# Shaping a nanobody against a DUF669 protein

The target was a DUF669 domain-containing protein from Eubacteriales, and the binder was a nanobody. All structures and binding effects described here were computed, and none was measured.

Target sequence: MDNMKEMRNKVQDGKYDLTLEVAESAYFNTYDDVDTKSGEDLVRNYLRSNSDDACFNDIKINYNKNRHTVRVTAELNYSGNEHKDYSNRGRLM

Starting nanobody: EVQLVESGGGLVQAGGSLRLSCVASGIKSPLKAVAWYRQPPGNERDWVATIGKRNIYYADSVKGRFTVSRDNAKNTLYLQMNSLEPEDTATYYCWDIRLQIWGQGTLVTVSS

A model of the two together, with the target as the first chain:
């Protein structure tokens, strides 16, 4: 999805808080509503496109009409993987 | 070239009603996701309401007083404003979410 910004904050080894922020135009070209189902799909497609093997949960989605952005947050969990630091770069292993 | 043109603004007393229109020209398909925004004098543009494919959303400050509707055959978006208050005074703009274009605005002035 074009015009997407991403950030990862390490919570502990193997766990990160993911934030994805997309322009409303890009979001509504793909999705019809702002709901958890769409937020899950957005995160799933982001991880897949980065060859990222994290499990995710705790999807939250927020549409800021005045900033014209949709923000999705999720908790990422890397079970059994060797992870050094996934902050701000996404995992490619 | 696609253009959005708002109309229906004017001077009205508190408690009154106005109906705004936003007409899209140069577009061959129905409007998809469209919104109303307003800019009070000296303030930033602020969200009022959004009409998407299935859902309609309103800012808390206008819920119950304003109603958005559309006529896809005419490529027109409407904003029915009832029980107007002086705080509703603003220039009202329509916004096409997918195309990222603004209309020119229509001024609404609500006198006490």
């Amino acid at each position: 999805m074009d015009n997407m910004k991403e950030m990862r904050n390490k919570v502990q080894d193997g766990k990160y808080d993911l934030t994805l922020e997309v322009a409303e135009s890009a979001y509504f070209n793909t999705y019809d509503d702002v709901d958890t189902k769409s937020g899950e799909d957005l995160v799933r497609n982001y991880l897949r496109s980065n060859s990222d093997d994290a499990c995710f949960n705790d999807i939250k989605i927020n549409y800021n009409k005045n900033r014209h952005t949709v923000r999705v947050t999720a908790e990422l969990n890397y079970s059994g993987n060797e992870h050094k630091d996934y902050s701000n770069r996404g995992r490619l292993m | 070239e696609v253009q959005l043109v708002e109309s229906g603004g004017g001077l009205v007393q508190a408690g009154g009603s106005l109906r705004l229109s936003c007409v899209a020209s140069g577009i061959k398909s129905p409007l998809k996701a469209v919104a109303w925004y307003r800019q009070p004098p000296g303030n930033e543009r602020d969200w009022v309401a959004t009409i998407g494919k299935r859902n309609i959303y309103y800012a808390d400050s206008v819920k119950g007083r304003f109603t958005v509707s559309r006529d896809n055959a005419k490529n027109t978006l409407y904003l029915q404003m009832n029980s107007l208050e002086p705080e509703d005074t603003a220039t009202y703009y329509c916004w096409d979410i997918r195309l990222q274009i603004w209309g020119q605005g229509t001024l609404v002035t609500v006198s006490s």

Numbering runs sequentially along each chain, without an antibody scheme. Substitutions always refer to the nanobody.

The starting design met the target in three places. In CDR2, Lys53 and Arg54 formed salt bridges with target loop residues Asp32 and Asp33, respectively, and Asn55 hydrogen-bonded to Asp33. In CDR3, Trp95, Ile97 and Gln100 covered the target's helical Glu24, Ser25 and Phe28, with Trp95 also reaching strand residue His68. Framework residues Tyr37, Asp46, Trp47 and Trp102 engaged the target's Lys65, Asn66 and His68.

## 1. K32R, N55T and Q100R

The binder's Lys32 had no steady contact, Asn55 hydrogen-bonded to target Asp33, and Gln100 touched target Ser25 while hydrogen-bonding to Glu24. With all three replaced, the modelled interaction got stronger, and this mutant became the working design.

Arg32 grazed target Asp32, Thr55 preserved the Asp33 bond, and Arg100 kept only the Ser25 contact. Added positive charge may suit this acidic surface, but no single substitution can be credited.

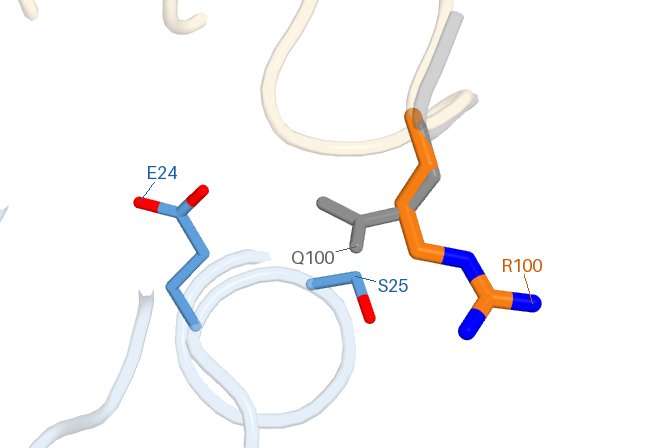
Q100R beside target Glu24 and Ser25, with the old side chain gray, the new one orange and target residues blue. These views use one predicted model apiece and draw its polar contacts as dashes; some don't hold up in repeat predictions, and the text doesn't count them.

## 2. K53H

Lys53 lay against target Asp32 in a salt bridge. Histidine came out behind in the prediction and was not kept.

His53 still touched Asp32 and made a backbone hydrogen bond with target Asp33, but the salt bridges of both position 53 and neighboring Arg54 disappeared. A shorter, mostly neutral side chain probably serves this acidic loop less well.

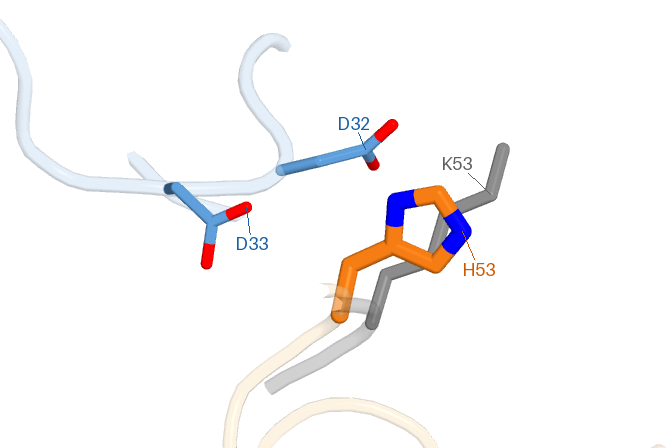
K53H with target Asp32 and Asp33.

## 3. Y57G

Tyr57 of CDR2 only brushed the target's Asp33, Val34 and Lys65. Removing its side chain left the prediction essentially level, and the working design stood.

Gly57 made no lasting contact, suggesting that the ring had contributed little.

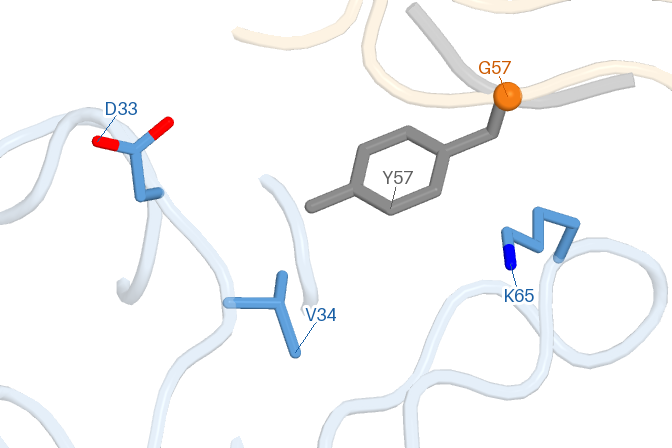
Y57G near target Asp33, Val34 and Lys65.

## 4. Y57F

The same lightly engaged tyrosine lost just its hydroxyl. The modelled interaction became much weaker, so Tyr57 stayed.

The mutant could not be placed reliably on the target. The contacts do not explain this, since glycine also lacks the hydroxyl and was tolerated.

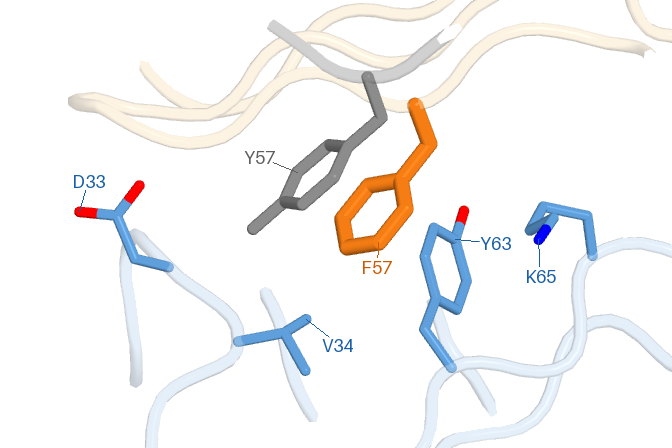
Y57F near target Asp33, Val34, Tyr63 and Lys65.

## 5. W95H

Trp95 hydrogen-bonded to target Glu24 and His68 and rested against the latter. The histidine mutant fell far behind in the prediction and was dropped.

No dependable binding arrangement emerged. Histidine can form hydrogen bonds, but its smaller ring may be unable to span helix and strand as the indole did.

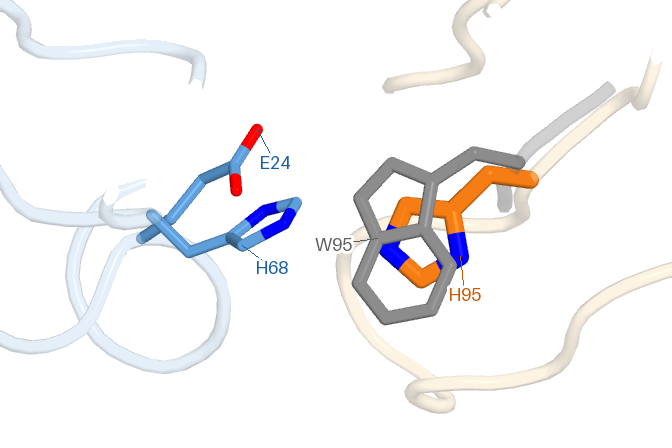
W95H with target Glu24 and His68.

## 6. K53A, I97P and R100F

Lys53 paired with target Asp32, Ile97 leaned on target Glu24 and Phe28, and Arg100 met target Ser25. Replacing them greatly weakened the modelled interaction, and none was retained.

The mutant's position was uncertain. Losing two positive charges could be responsible, as could proline's constraint on the CDR3 backbone.

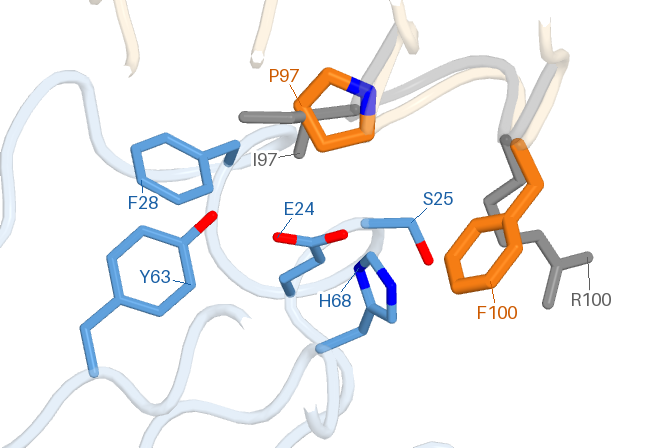
R100F and I97P overlaid on the earlier design's pose, near target Glu24, Ser25 and Phe28.

## 7. A33L, T55R and R100S

The binder's Ala33, in CDR1, touched target Phe28, Thr55 bonded to target Asp33, and Arg100 lay against target Ser25. The predicted interaction hardly changed, and the working design remained.

Leu33 still met Phe28, Arg55 had no steady partner, and Ser100 only skimmed Ser25. The binder's Arg98 also lost its Phe28 contact. These contacts may be dispensable, although gains and losses could have cancelled.

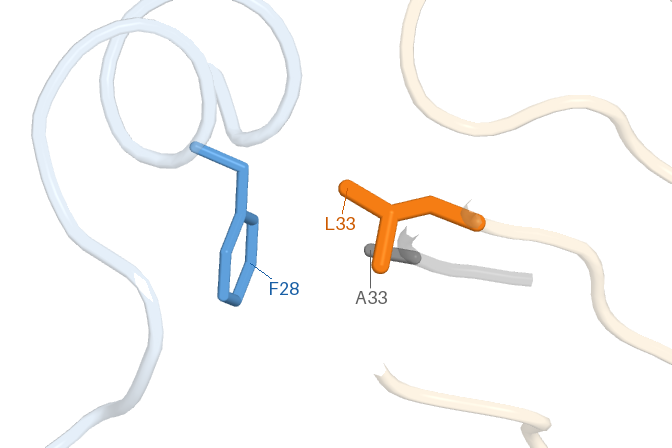
A33L beside target Phe28.

## 8. R98T and R100L

In CDR3, Arg98 lay along target Phe28 and hydrogen-bonded to Asn29, while Arg100 contacted target Ser25. This mutant came out far behind in the prediction, so both arginines stayed.

It lacked a trustworthy placement. Since position 100 had accepted serine in another combination, suspicion leans toward losing Arg98, whose long side chain offers both packing and hydrogen bonding.

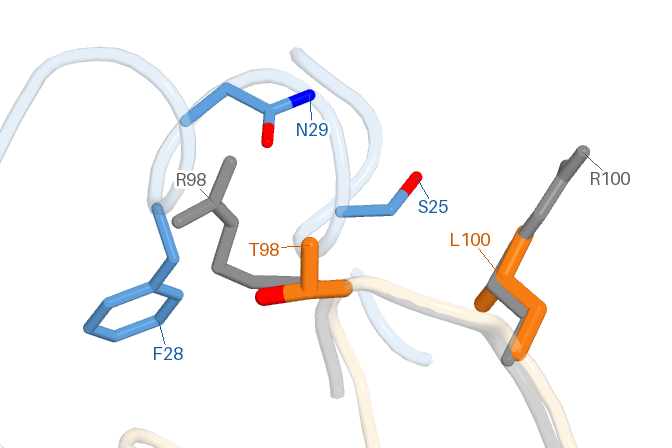
R98T and R100L overlaid on the earlier design's pose, with target Ser25, Phe28 and Asn29.

## 9. A33G, R54T and R100Y

The binder's Ala33 touched target Phe28, Arg54 formed a salt bridge with target Asp33, and Arg100 met target Ser25. The modelled interaction got far weaker, and the mutant was set aside.

No convincing complex was found. A methyl group and two positive charges vanished together, and any of these losses might have mattered.

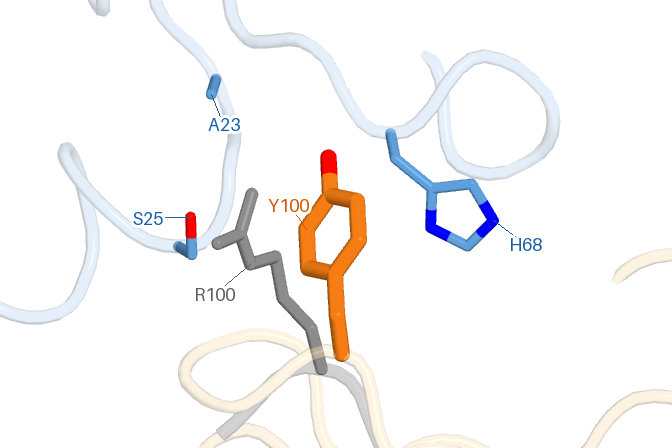
R100Y overlaid on the earlier design's pose, near target Ala23, Ser25 and His68.

## 10. V34M

The binder's Val34, in CDR1, had no steady contact with the target. Methionine came out ahead in the prediction and entered the working design.

Met34 made no lasting contact either, but Arg54 gained a backbone hydrogen bond with target Asp33. Position 34 usually faces a nanobody's core, so altered internal packing may have adjusted the loops.

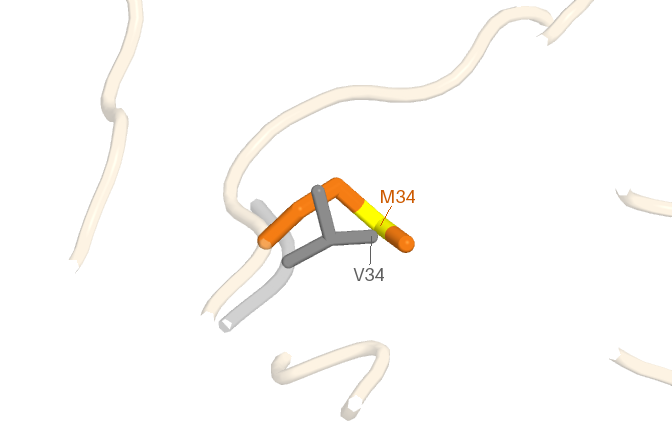
V34M, with no target residue close enough to be drawn.

## 11. G52A, R54G and R98F

Gly52 grazed target Asp32 and Asp33, Arg54 made its backbone bond with Asp33, and Arg98 rested on target Phe28. Together, the substitutions sharply weakened the modelled interaction and were discarded.

The binding position became unclear. Removing two arginines plausibly cost attraction to the acidic surface, and glycine may have loosened CDR2.

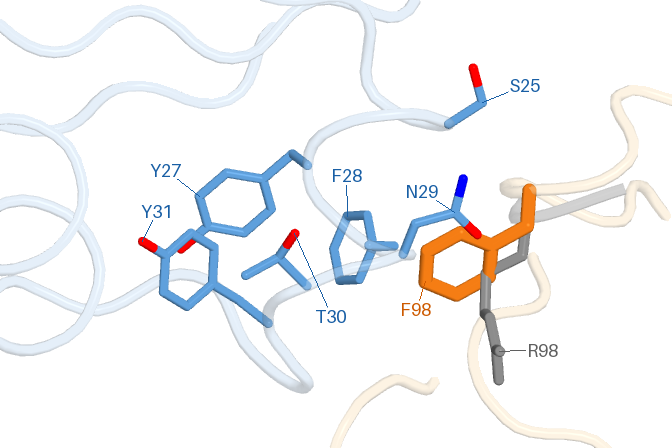
R98F overlaid on the earlier design's pose, near target Tyr27, Phe28 and Asn29.

## 12. G52L and K53R

Gly52 had only glancing contact with the target's acidic loop, where Lys53 held a salt bridge to Asp32 and a backbone bond with Asp33. The modelled interaction grew stronger, and both substitutions were carried forward.

Leu52 settled against target Phe28 and Asp33, probably filling space that glycine had left empty. Arg53 kept the salt bridge, though not the backbone bond. Elsewhere, Arg98 gained a hydrogen bond to the Phe28 backbone, while Tyr57 lost one to the backbone of target Val34.

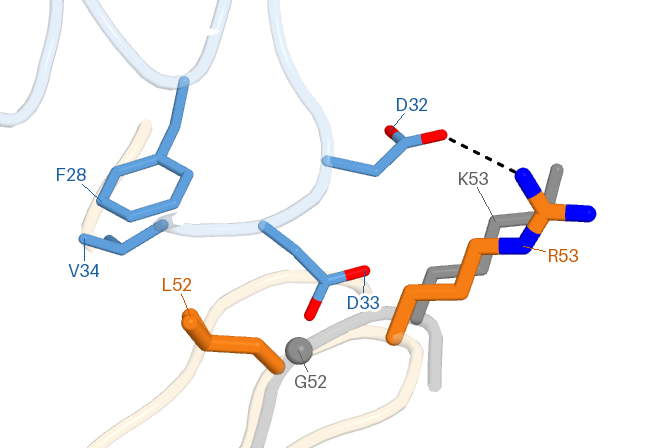
K53R and G52L with target Phe28, Asp32, Asp33 and Val34.

## 13. S29G and Y57D

The binder's Ser29 had no steady partner, and Tyr57 now lay against target Lys65. The mutant finished about even in the prediction and was not adopted.

Gly29 likewise made no lasting contact, while Asp57 formed a salt bridge with Lys65. The new ion pair may merely have offset the lost packing and the cost of shedding water.

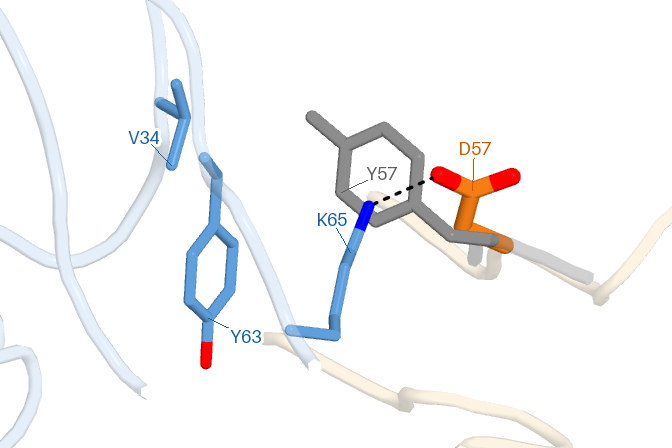
Y57D with target Val34, Tyr63 and Lys65.

## 14. L52G

Leu52, nestled against target Phe28 and Asp33, reverted to glycine while Arg53 remained. The modelled interaction became much weaker, so leucine stayed.

Gly52 only brushed target Asp32, and Arg98 lost its bond to the Phe28 backbone. This reversal isolates leucine and suggests that its packing largely drove the gain in mutant 12.

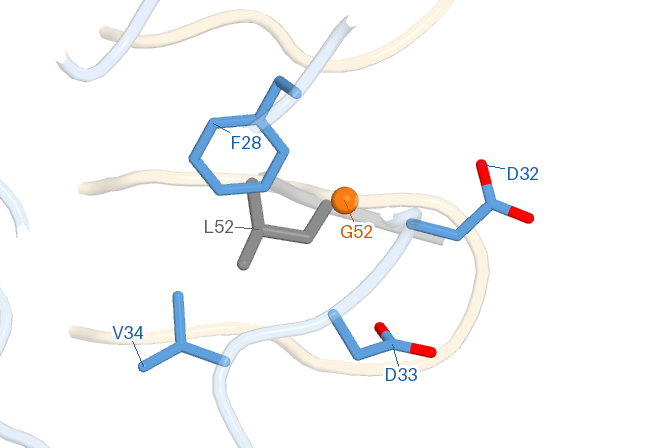
L52G with target Phe28, Asp32, Asp33 and Val34.

## 15. R53G, R54Y and R98F

Arg53 paired with target Asp32, Arg54 contacted target Asp33, and Arg98 hydrogen-bonded to the target's Phe28 backbone and Asn29. The prediction put this mutant far behind, leaving the working design unchanged.

It found no reliable position. Three positive charges were gone, and phenylalanine cannot reproduce arginine's side-chain hydrogen bonds, though the individual costs are unknown.

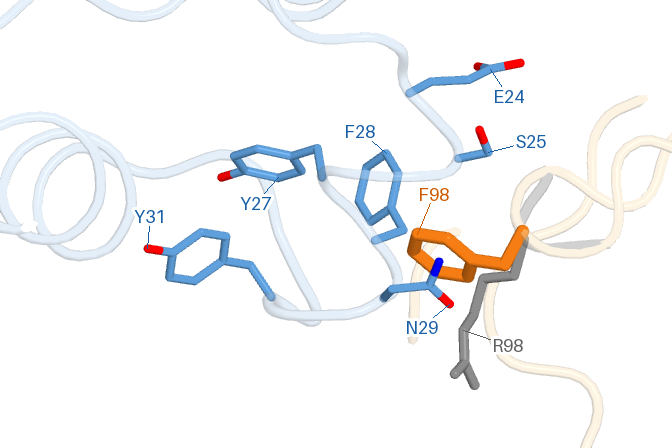
R98F overlaid on the earlier design's pose, near target Glu24, Phe28 and Asn29.

## 16. R53G and Y57K

Arg53 held the salt bridge with target Asp32, and Tyr57 rested against target Lys65. Modelled binding weakened greatly, and neither substitution was kept.

The placement was again doubtful. Net charge was unchanged, so location probably matters: a positive group left an aspartate, and another appeared beside a lysine.

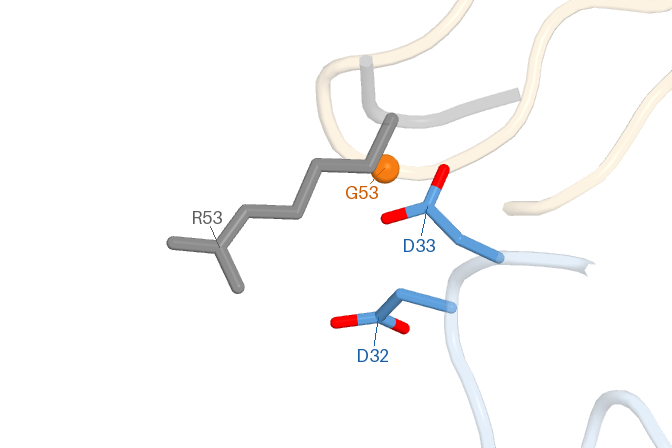
R53G with target Asp32 and Asp33.

## 17. A33W, R54N and W95K

The binder's Ala33 touched target Phe28, Arg54 contacted target Asp33, and Trp95 linked target Glu24 and His68. This combination came out behind in the prediction and was not retained.

Trp33 met Phe28 and target Asp32, bonding to the latter's backbone, and Asn54 hydrogen-bonded to Asp33. Lys95 formed a salt bridge with Glu24, and both it and binder Tyr37 bonded to His68. These polar contacts perhaps failed to repay the lost ring packing at His68, but three simultaneous changes leave the cause open.

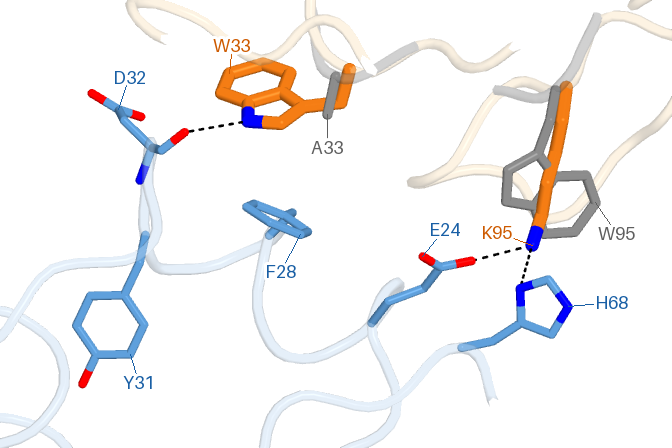
W95K and A33W with target Glu24, Phe28, Asp32 and His68.

## 18. T50D, R53Y and I97L

Thr50 skimmed target Tyr63 and Lys65, Arg53 paired with target Asp32, and Ile97 lay against target Glu24 and Phe28. The modelled interaction ended up far weaker, and the mutant was dropped.

No well-defined complex emerged. Losing the salt bridge, partly burying an aspartate or reshaping side chain 97 could each have contributed.

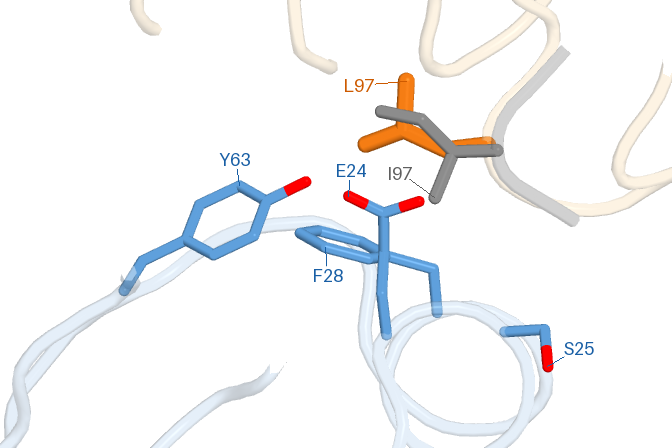
I97L near target Glu24, Ser25, Phe28 and Tyr63.

## The final design

The best design overall was mutant 12, carrying K32R, V34M, G52L, K53R, N55T and Q100R. It came out far ahead of the start in the prediction, with a confidently modelled interface.

Final nanobody: EVQLVESGGGLVQAGGSLRLSCVASGIKSPLRAMAWYRQPPGNERDWVATILRRTIYYADSVKGRFTVSRDNAKNTLYLQMNSLEPEDTATYYCWDIRLRIWGQGTLVTVSS

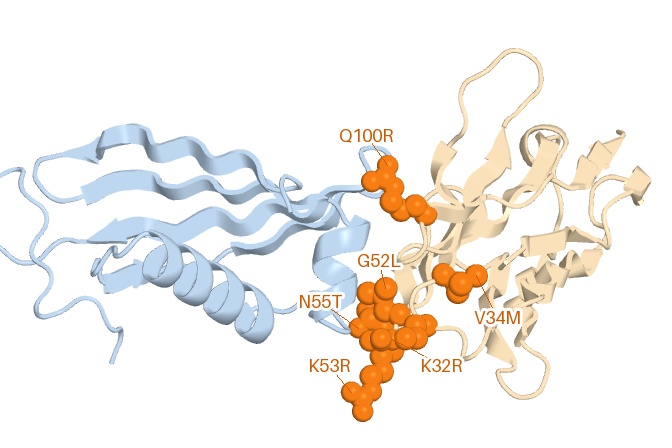
The whole final complex, with the target pale blue, the binder pale orange and side chains that differ from the start as orange spheres.

## What this target wants

The predictions favor a long, positive side chain at binder position 53 for target Asp32, and a hydrophobic leucine at 52 against target Phe28 and Asp33. They favor tryptophan at 95, linking target Glu24 and His68, and methionine at 34, apparently as indirect support. Arg54, Ile97 and Arg98 also look worth keeping, although they were changed only in combinations. Framework residues Tyr37, Asp46, Trp47 and Trp102 held the target's Lys65, Asn66 and His68 in both the starting and final designs, but were never varied.

Positions 55, 57 and 100 appeared more tolerant, with phenylalanine at 57 an unexplained exception. The predictions argue against stripping positive charge from around the acidic loop, emptying position 52 or putting histidine at 95. An extra salt bridge or hydrogen bond was no guarantee of stronger predicted binding.